# An antibody Fv against an FmdB zinc ribbon protein

The target was a Lachnospiraceae protein annotated as containing a regulatory protein FmdB zinc ribbon domain; the sequence used may be just one domain of it. The site centered on the largely helical stretch from Arg34 to Arg54 and extended to Glu63, Leu64 and their downstream neighbors. All structures and binding effects here were computed, not measured, so however plausible, they remain predictions.

Target: MMYMHYCKPCHRVHMLNGHKMTCPKCGGSITELRIPYMEYVSMDMDERNAFKTRCADETQLKELSTTYRMYKYSKWYKELHG

Starting Fv: VH: DVQLQESGPGLVKPSQSLSLTCSVTGYSITGQSNWNWIRQFPGNKLEWMGYILFNGQTIYNPSLKNRVSITRDTSKNQFFLKLNSVTAEDTARYYCTRLGSGRGYWGQGTLVTVSA VL: DIVMTQSQKFMSTSVGDRVSITCKASQNVIFFLAWYQQKPGQSPKLLIYSANLRHTGVPDRFTGSGSGTDFTLTINNMKSEDLADYFCQQSLDYPKTFGAGTKLELK

The predicted pose of the binder on its target:
């Protein structure tokens, strides 16, 4: 299943299969984001650019980051995978 | 230049099924986007019913999932709403929309009245 | 479900005024908040997405602010064409949910 991640060194949002801890491009630590992949893929380029800008902001990134367990038990996750 | 247009019967009897079509022009429904059904009740309350994603996956409002189904015909660039076992509480203006992408494209809406 | 509350159902205003419409989420929606305008007899139109980004073609007098649970749509220099219903909508969690709307009326 695809999950959203942000790599700060690469300044990239990644959609990766599974819950990853390492950036596939640079090998650095990445942050899993609480946004569902279906919401991200529905974004146009302007929305994706704005979203990446928010991920680069340390305060916003803290709000966006989540653990696998918290995301996994969300109503959205269960509806998508149930 | 993306346009959405709802069509279907405006009057449905209780216990029957409501069926609507959304015809999309100016953009392929298989392009990266989601395709929603939203209804507006008398008194202006809006309820998201669900969507079909560009890849065919669906998500429904849990309050409706046992009654609602959203399907598509990609060759006609159309997607569809079916709502089973309707009651007078389902009387509303039904909109098809392209939302969730920073784009707010709505059809004109079609009034569906559920009455004996 | 995340409940979106617009505590002001009606607001009386005048042309030229600065108007603020509030929206409160029952849970943290971060910045996954949109504002819609609906004029009589028309379908809703997107004004603001991601809490503070204007949709293409939306005049600068419309600004969105807030994050988390408390959001505001502000109209500076109110114009007669801005008389409408305004709805907030969250998209962080399913189902997507709307506020009940705020209707702007002339004094």
């Amino acid at each position: 299943m695809m999950y959203m991640h942000y790599c700060k060194p690469c300044h990239r949002v990644h959609m990766l299969n599974g819950h990853k801890m390492t950036c596939p491009k640079c090998g650095g630590s990445i942050t899993e984001l609480r946004i569902p992949y279906m919401e991200y893929v529905s974004m146009d380029m302007d929305e994706r650019n704005a979203f990446k800008t928010r991920c680069a902001d340390e305060t916003q990134l803290k709000e966006l980051s989540t653990t696998y367990r918290m995301y996994k038990y969300s109503k959205w996750y269960k509806e998508l995978h149930g | 230049d993306v346009q959405l247009q709802e069509s279907g019967p405006g009057l449905v009897k209780p216990s029957q099924s409501l069926s609507l079509t959304c015809s999309v022009t100016g953009y392929s429904i298989t392009g990266q986007s989601n395709w929603n059904w939203i209804r507006q009740f008398p008194g202006n309350k809006l309820e998201w019913m669900g969507y079909i994603l560009f890849n065919g996956q669906t998500i429904y409002n849990p309050s409706l999932k046992n009654r609602v189904s959203i399907t598509r015909d990609t060759s006609k660039n159309q997607f569809f709403l079916k709502l089973n076992s309707v009651t007078a509480e389902d009387t509303a203006r039904y909109y098809c929309t392209r939302l969730g992408s920073g784009r707010g494209y709505w059809g004109q809406g079609t009034l569906v009245t559920v009455s004996a | 479900d995340i409940v979106m509350t617009q505590s002001q159902k009606f607001m009386s205003t005048s042309v030229g005024d600065r108007v603020s419409i509030t929206c409160k989420a029952s849970q943290n929606v971060i910045f996954f908040l949109a504002w819609y305008q609906q004029k009589p007899g028309q379908s809703p139109k997107l004004l603001i997405y991601s809490a503070n980004l204007r949709h293409t073609g939306v005049p600068d007098r419309f600004t969105g602010s807030g994050s988390g649970t408390d959001f505001t749509l502000t109209i500076n220099n109110m114009k007669s064409e801005d008389l409408a219903d305004y709805f907030c909508q969250q998209s962080l969690d399913y189902p997507k949910t709307f506020g009940a709307g705020t209707k702007l009326e002339l004094k």

Binder residues carry H: (heavy) or L: (light), and target residues have no prefix. Numbering is sequential along each chain. Each step was compared with the parent, the best design up to that point.

## The Met38 and Glu39 face

Step 1 combined H:Y51K, H:I59F and L:D93I. H:Tyr51 and H:Ile59 had packed against Met38, while L:Asp93 grazed Trp76. Predicted binding was essentially unchanged, and the parent stayed. In a shifted pose, H:Lys51 hydrogen-bonded to the Ser42 backbone, H:Phe59 rested on Ser42, and L:Ile93 brushed Pro36 and Glu39. These gains may have offset lost packing on Met38 and Val41.

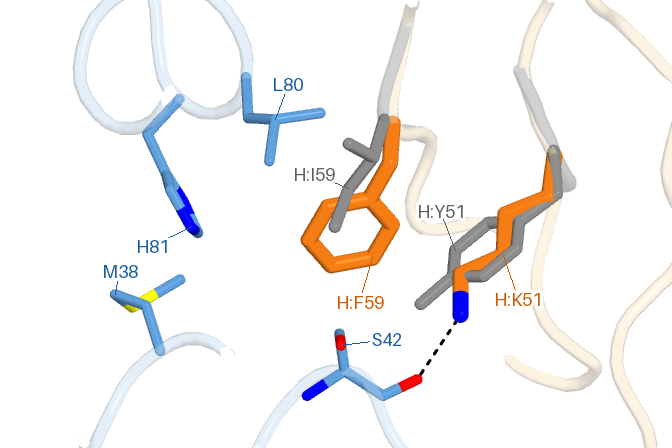
H:I59F and H:Y51K near Met38 and Ser42, with the old binder laid onto the new pose (old side chains gray, new ones orange, target residues blue). Here and below, any dashes link polar atoms that lie close in one sampled model; a bond that most other predictions lack is treated as absent in the text.

Step 2 paired L:I30E with L:Y94H. L:Ile30 had lain against Arg34, Glu63 and Leu64, and L:Tyr94 had hydrogen-bonded to Glu39 and touched Trp76. The pair reduced predicted binding. No reliable pose emerged, but a carboxylate beside Glu63 or a shorter ring reaching for Glu39 could each have been costly.

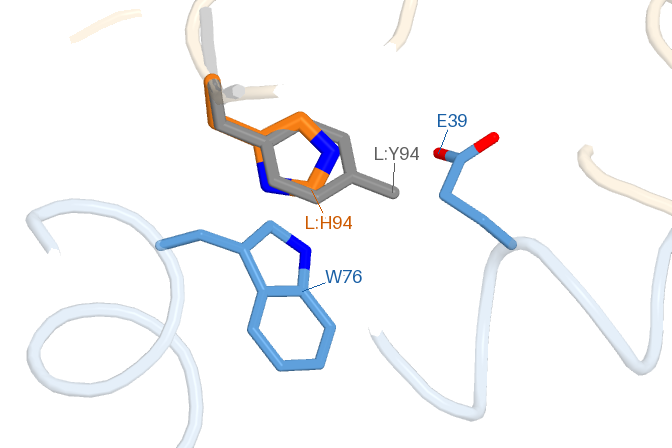
L:Y94H near Glu39 and Trp76, with the variant laid onto the parent's pose.

Step 3 made one substitution, H:Q57E, at a residue lying against Met38. Predicted binding improved, and the variant became the parent. H:Glu57 kept that packing, and H:Gln32 gained a hydrogen bond to the Val41 backbone. The contacts did not reveal why the charge helped.

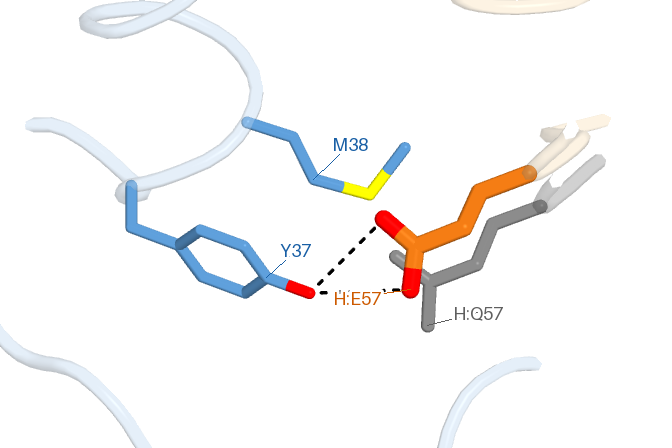
H:Q57E beside Tyr37 and Met38.

## The Glu47 helix and the light-chain contacts

Step 4 introduced H:F54H, H:S101I and L:L92A. H:Phe54 had packed on Val41, H:Ser101 had touched Glu47 and bonded to it through the backbone, and L:Leu92 had no lasting contact. All three were carried forward, as predicted binding improved. H:His54 stayed on Val41, L:Ala92 grazed Pro36, and H:Ile101 added packing on Met43 while keeping the Glu47 contacts. Nearby, H:Ser33 formed a backbone hydrogen bond with Ser42, and H:Tyr51 bonded to Glu39. Covering the hydrophobic Met43 plausibly helped, though no substitution was isolated.

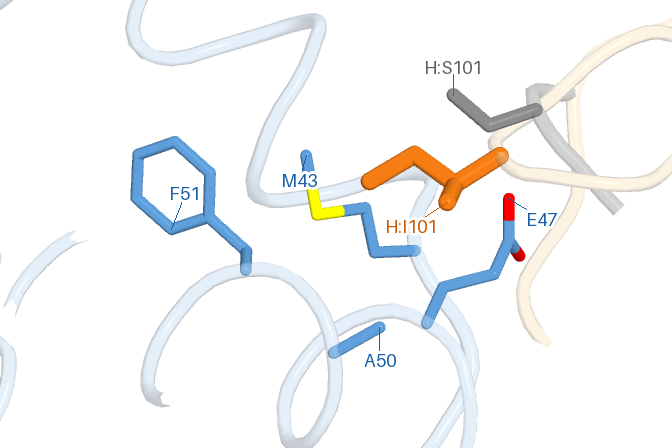
H:S101I among Met43, Glu47, Ala50 and Phe51.

Step 5 tested L:F31W, where the phenylalanine sat against Arg54 and Leu64. This left predicted binding about the same and was not kept. The larger ring also reached Phe51, apparently to little benefit.

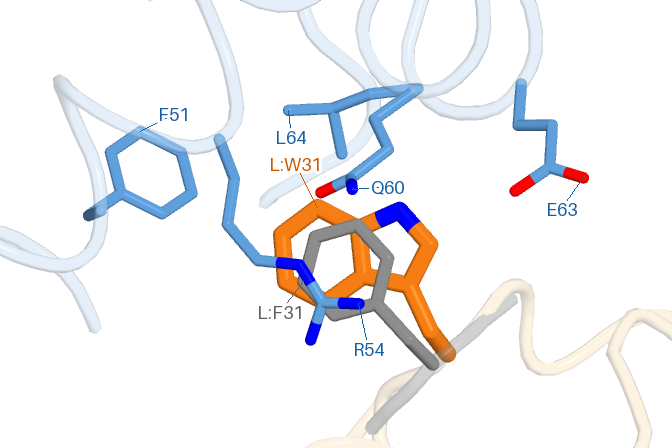
L:F31W near Phe51, Arg54 and Leu64.

Step 6 brought together H:I59G, H:I101V, H:R103K and L:I30F. The three isoleucines had covered Met38, Met43 and the Leu64 patch, respectively, and H:Arg103 had formed a salt bridge with Asp44. Predicted binding was greatly reduced. The pose was too uncertain to read, but trimming two hydrophobic contacts while enlarging a third may have spoiled the fit.

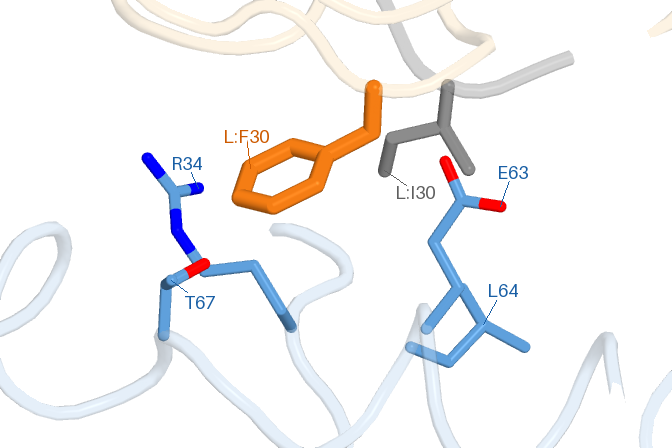
L:I30F near Arg34, Glu63, Leu64 and Thr67.

Step 7 was L:K96S alone, at the CDR-L3 lysine that formed a salt bridge with Glu39. The result was a large reduction in predicted binding, with no dependable pose. Serine has neither lysine's charge nor its reach, so this ion pair was probably an anchor.

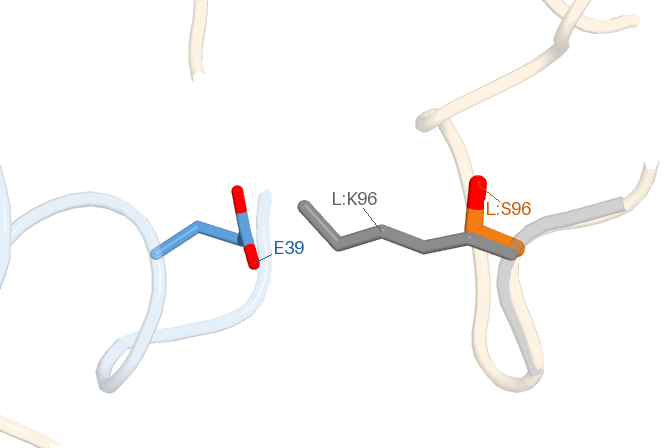
L:K96S near Glu39, with the variant laid onto the parent's pose.

Step 8 combined H:E57D, H:R103K and L:F32S. H:Glu57 had only skimmed Tyr37 and Met38, H:Arg103 had paired with Asp44, and L:Phe32 had packed on Phe51 and Leu64. Together they reduced predicted binding. H:Asp57 lay on Met38 and H:Lys103 kept the salt bridge, but L:Ser32 lost steady contact, and the H:Tyr51 bond to Glu39 disappeared. Removing the aromatic ring from a hydrophobic patch seemed the likeliest cause.

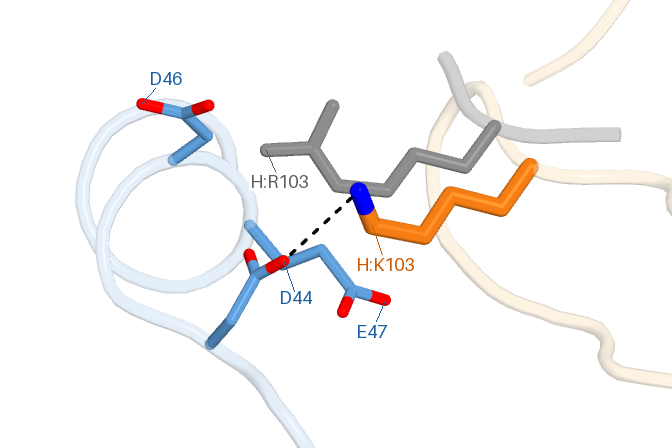
H:R103K beside Asp44, Asp46 and Glu47.

## The Ser42 region and the Leu64 patch

Step 9 made H:Q32P, H:L53I, H:R103K and L:F31W. The old residues had contacted, in order, Asp44; Met38 and Ser42; Asp44 and Glu47; and Arg54 and Leu64. Predicted binding improved, giving a new parent. Those contacts all persisted, while H:Ile53 added Val41, H:Tyr51 packed on Met38, and H:His54 reached Ser42. Since L:F31W had been neutral alone, a closer heavy-chain fit was the more likely explanation, perhaps aided by proline stiffening CDR-H1.

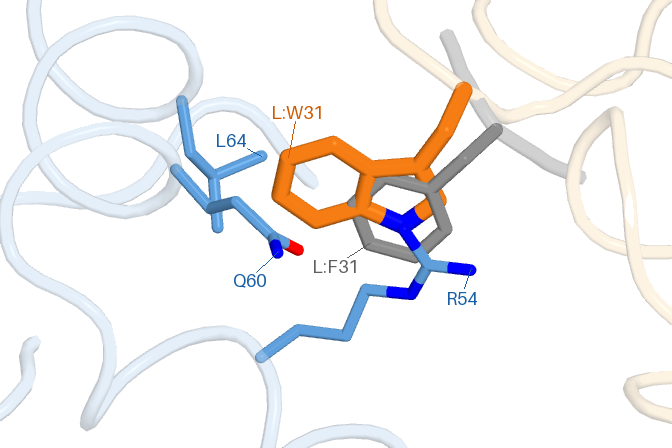
L:F31W against Arg54, Gln60 and Leu64.

Step 10 paired H:L99T, at a residue just brushing Glu47, with L:I30Q, on the patch of Arg34, Glu63 and Leu64. Predicted binding was sharply reduced. L:Gln30 kept the same neighbors, and H:Thr99 made no stable contact. H:Lys103 gained a salt bridge with Glu47, but H:Arg98 lost its own with Asp44. A disturbed CDR-H3 or a polar amide against Leu64 could have been responsible.

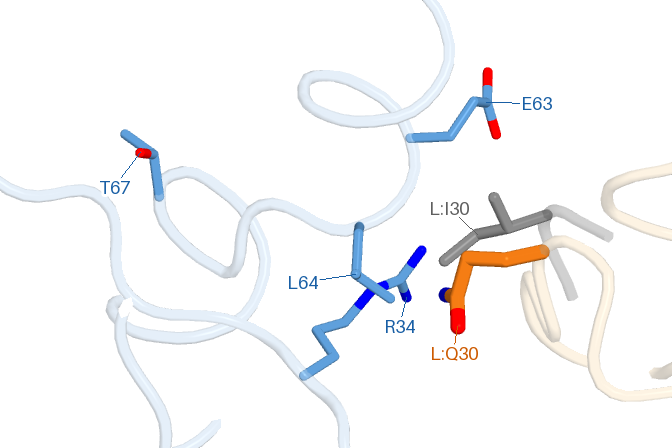
L:I30Q among Arg34, Glu63, Leu64 and Thr67.

Step 11 tried H:S33A, H:I59L, L:I30Y and L:P95Y. H:Ser33 had bonded backbone to backbone with Ser42, the isoleucines had covered Met38 and the Leu64 patch, and L:Pro95 had no regular target contact. The variant showed reduced predicted binding. The existing contacts at those positions survived, and L:Tyr30 added a hydrogen bond to Arg34. However, L:Asn28 lost its backbone bond to Arg34, and heavy-chain packing on Val41 and Ser42 thinned. Replacing the proline may also have loosened CDR-L3.

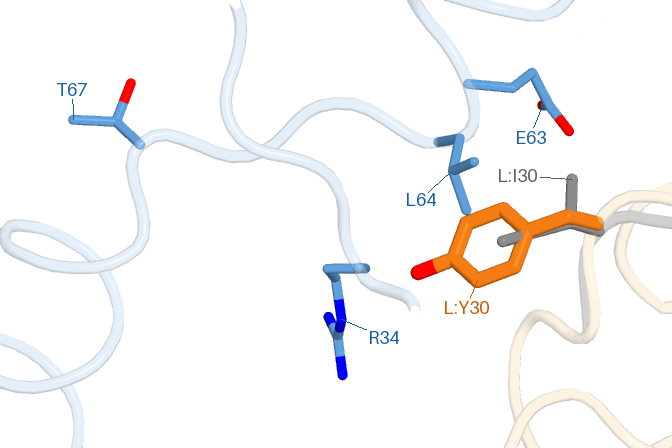
L:I30Y near Arg34, Glu63, Leu64 and Thr67.

Step 12 comprised H:N34Y, L:F32Y and L:Y94W. H:Asn34 had hydrogen-bonded to Ser42, L:Phe32 had packed on Phe51 and Leu64, and L:Tyr94 had touched Pro36 and bonded to Glu39. A large reduction in predicted binding followed. No trustworthy pose was found, but all three side chains grew, so crowding was plausible, and tryptophan lacks the hydroxyl that probably engaged Glu39.

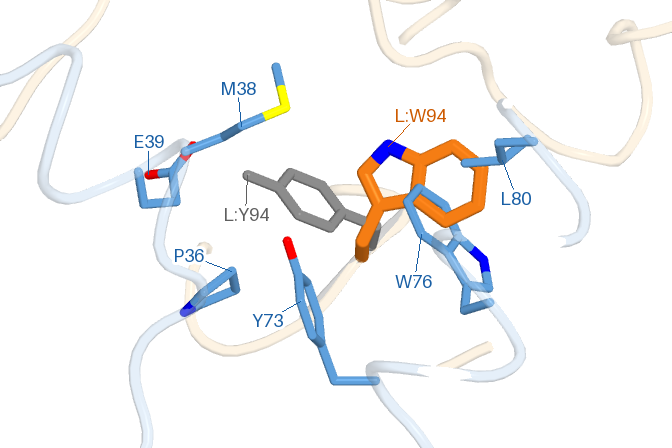
L:Y94W near Pro36, Glu39 and Trp76, with the variant laid onto the parent's pose.

## The edges and center of the site

Step 13 combined H:P32R, H:S33G and H:I101F. The parent residues had contacted Asp44, the Ser42 backbone, and Met43 and Glu47, respectively. Predicted binding was reduced. H:Phe101 extended to Ala50 and Phe51, and H:Arg32 bonded to the Val41 backbone, but its charge lay close to Arg48. That repulsion, or a more flexible CDR-H1, may have outweighed the added contacts.

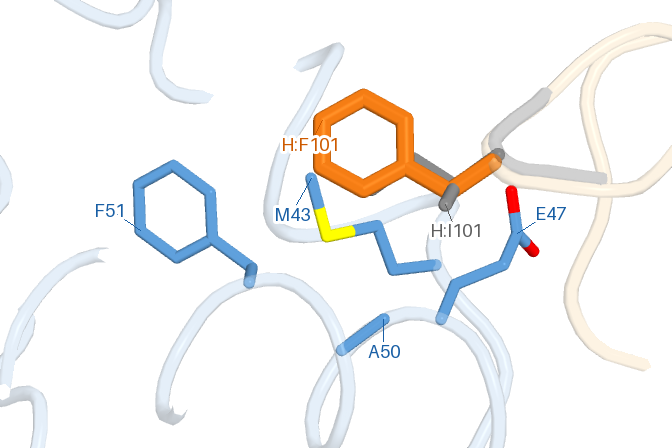
H:I101F among Met43, Glu47, Ala50 and Phe51.

Step 14 paired L:W31Y with L:A92W. L:Trp31 had rested on Arg54 and Leu64, while L:Ala92 made only glancing contact with Arg34 and Pro36. With predicted binding improved, this became the parent. L:Tyr31 lay against Arg54 and Gln60. L:Trp92 packed on Arg34, Leu64, Thr67 and Arg69, hydrogen-bonded to the Tyr68 backbone, and bonded to Arg69 through its own backbone. The indole probably filled space that alanine had left empty, although it was not tested alone.

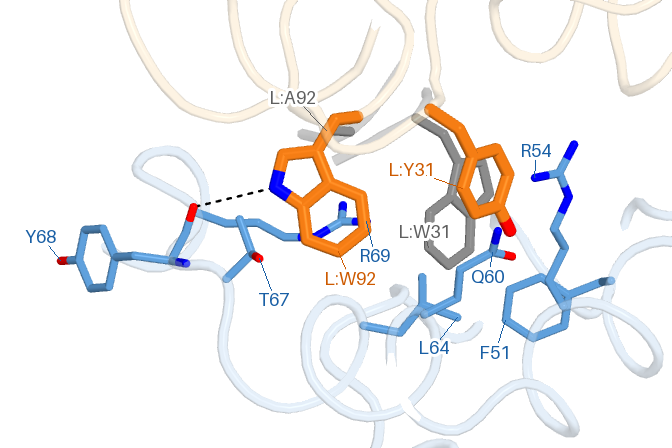
L:A92W and L:W31Y with Arg54, Gln60, Leu64, Thr67, Tyr68 and Arg69.

Step 15 made H:N34Y and H:Y51F. H:Asn34 by then only skimmed Ser42, whereas H:Tyr51 packed on Met38 and hydrogen-bonded to Glu39. These substitutions greatly reduced predicted binding. The pose shifted, H:Phe51 lost steady contact, H:Tyr34 made only slight ones, and the H:Ser33 backbone bond to Ser42 broke. Both variants carrying H:N34Y fared poorly, suggesting too much bulk there, though losing the H:Tyr51 hydroxyl could also have mattered.

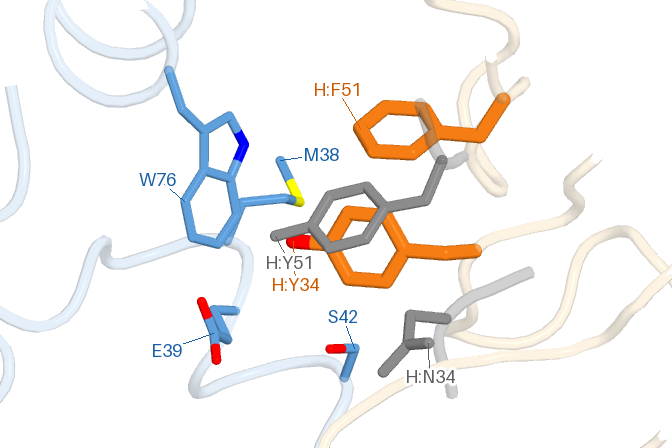
H:N34Y and H:Y51F near Met38, Glu39 and Ser42.

## The complete interface

The best design came from step 14, with a confidently modelled interface and predicted binding greatly improved over the start. It carried H:Q32P, H:L53I, H:F54H, H:Q57E, H:S101I, H:R103K, L:F31Y and L:L92W.

Final Fv: VH: DVQLQESGPGLVKPSQSLSLTCSVTGYSITGPSNWNWIRQFPGNKLEWMGYIIHNGETIYNPSLKNRVSITRDTSKNQFFLKLNSVTAEDTARYYCTRLGIGKGYWGQGTLVTVSA VL: DIVMTQSQKFMSTSVGDRVSITCKASQNVIYFLAWYQQKPGQSPKLLIYSANLRHTGVPDRFTGSGSGTDFTLTINNMKSEDLADYFCQQSWDYPKTFGAGTKLELK

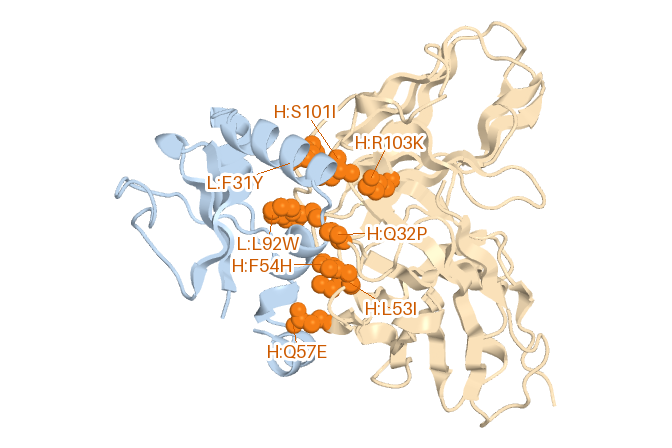
The final complex, with the target pale blue, the binder pale orange and side chains differing from the start as orange spheres.

The predictions favored positive charge opposite the target's acids: L:Lys96 at Glu39, the best-isolated requirement, and H:Arg98 and H:Lys103 at Asp44. H:Tyr51 and L:Tyr94 supplied further hydrogen bonds to Glu39, and H:Glu57 was preferred to glutamine beside Tyr37 and Met38.

Around these, the predictions favored branched hydrophobic side chains at H:53 and H:59 for Met38, H:101 for Met43, and L:30 for Leu64. Aromatic rings suited L:31 at Arg54, L:32 at Ile35 and Leu64, and L:92, where tryptophan met the loop from Thr67 to Arg69.

They disfavored removing the charge at L:96. Less certainly, since these changes came in groups, they argued against bulk at H:34, arginine at H:32 near Arg48, a small polar residue at L:32, and replacing L:Ile30 or L:Tyr94.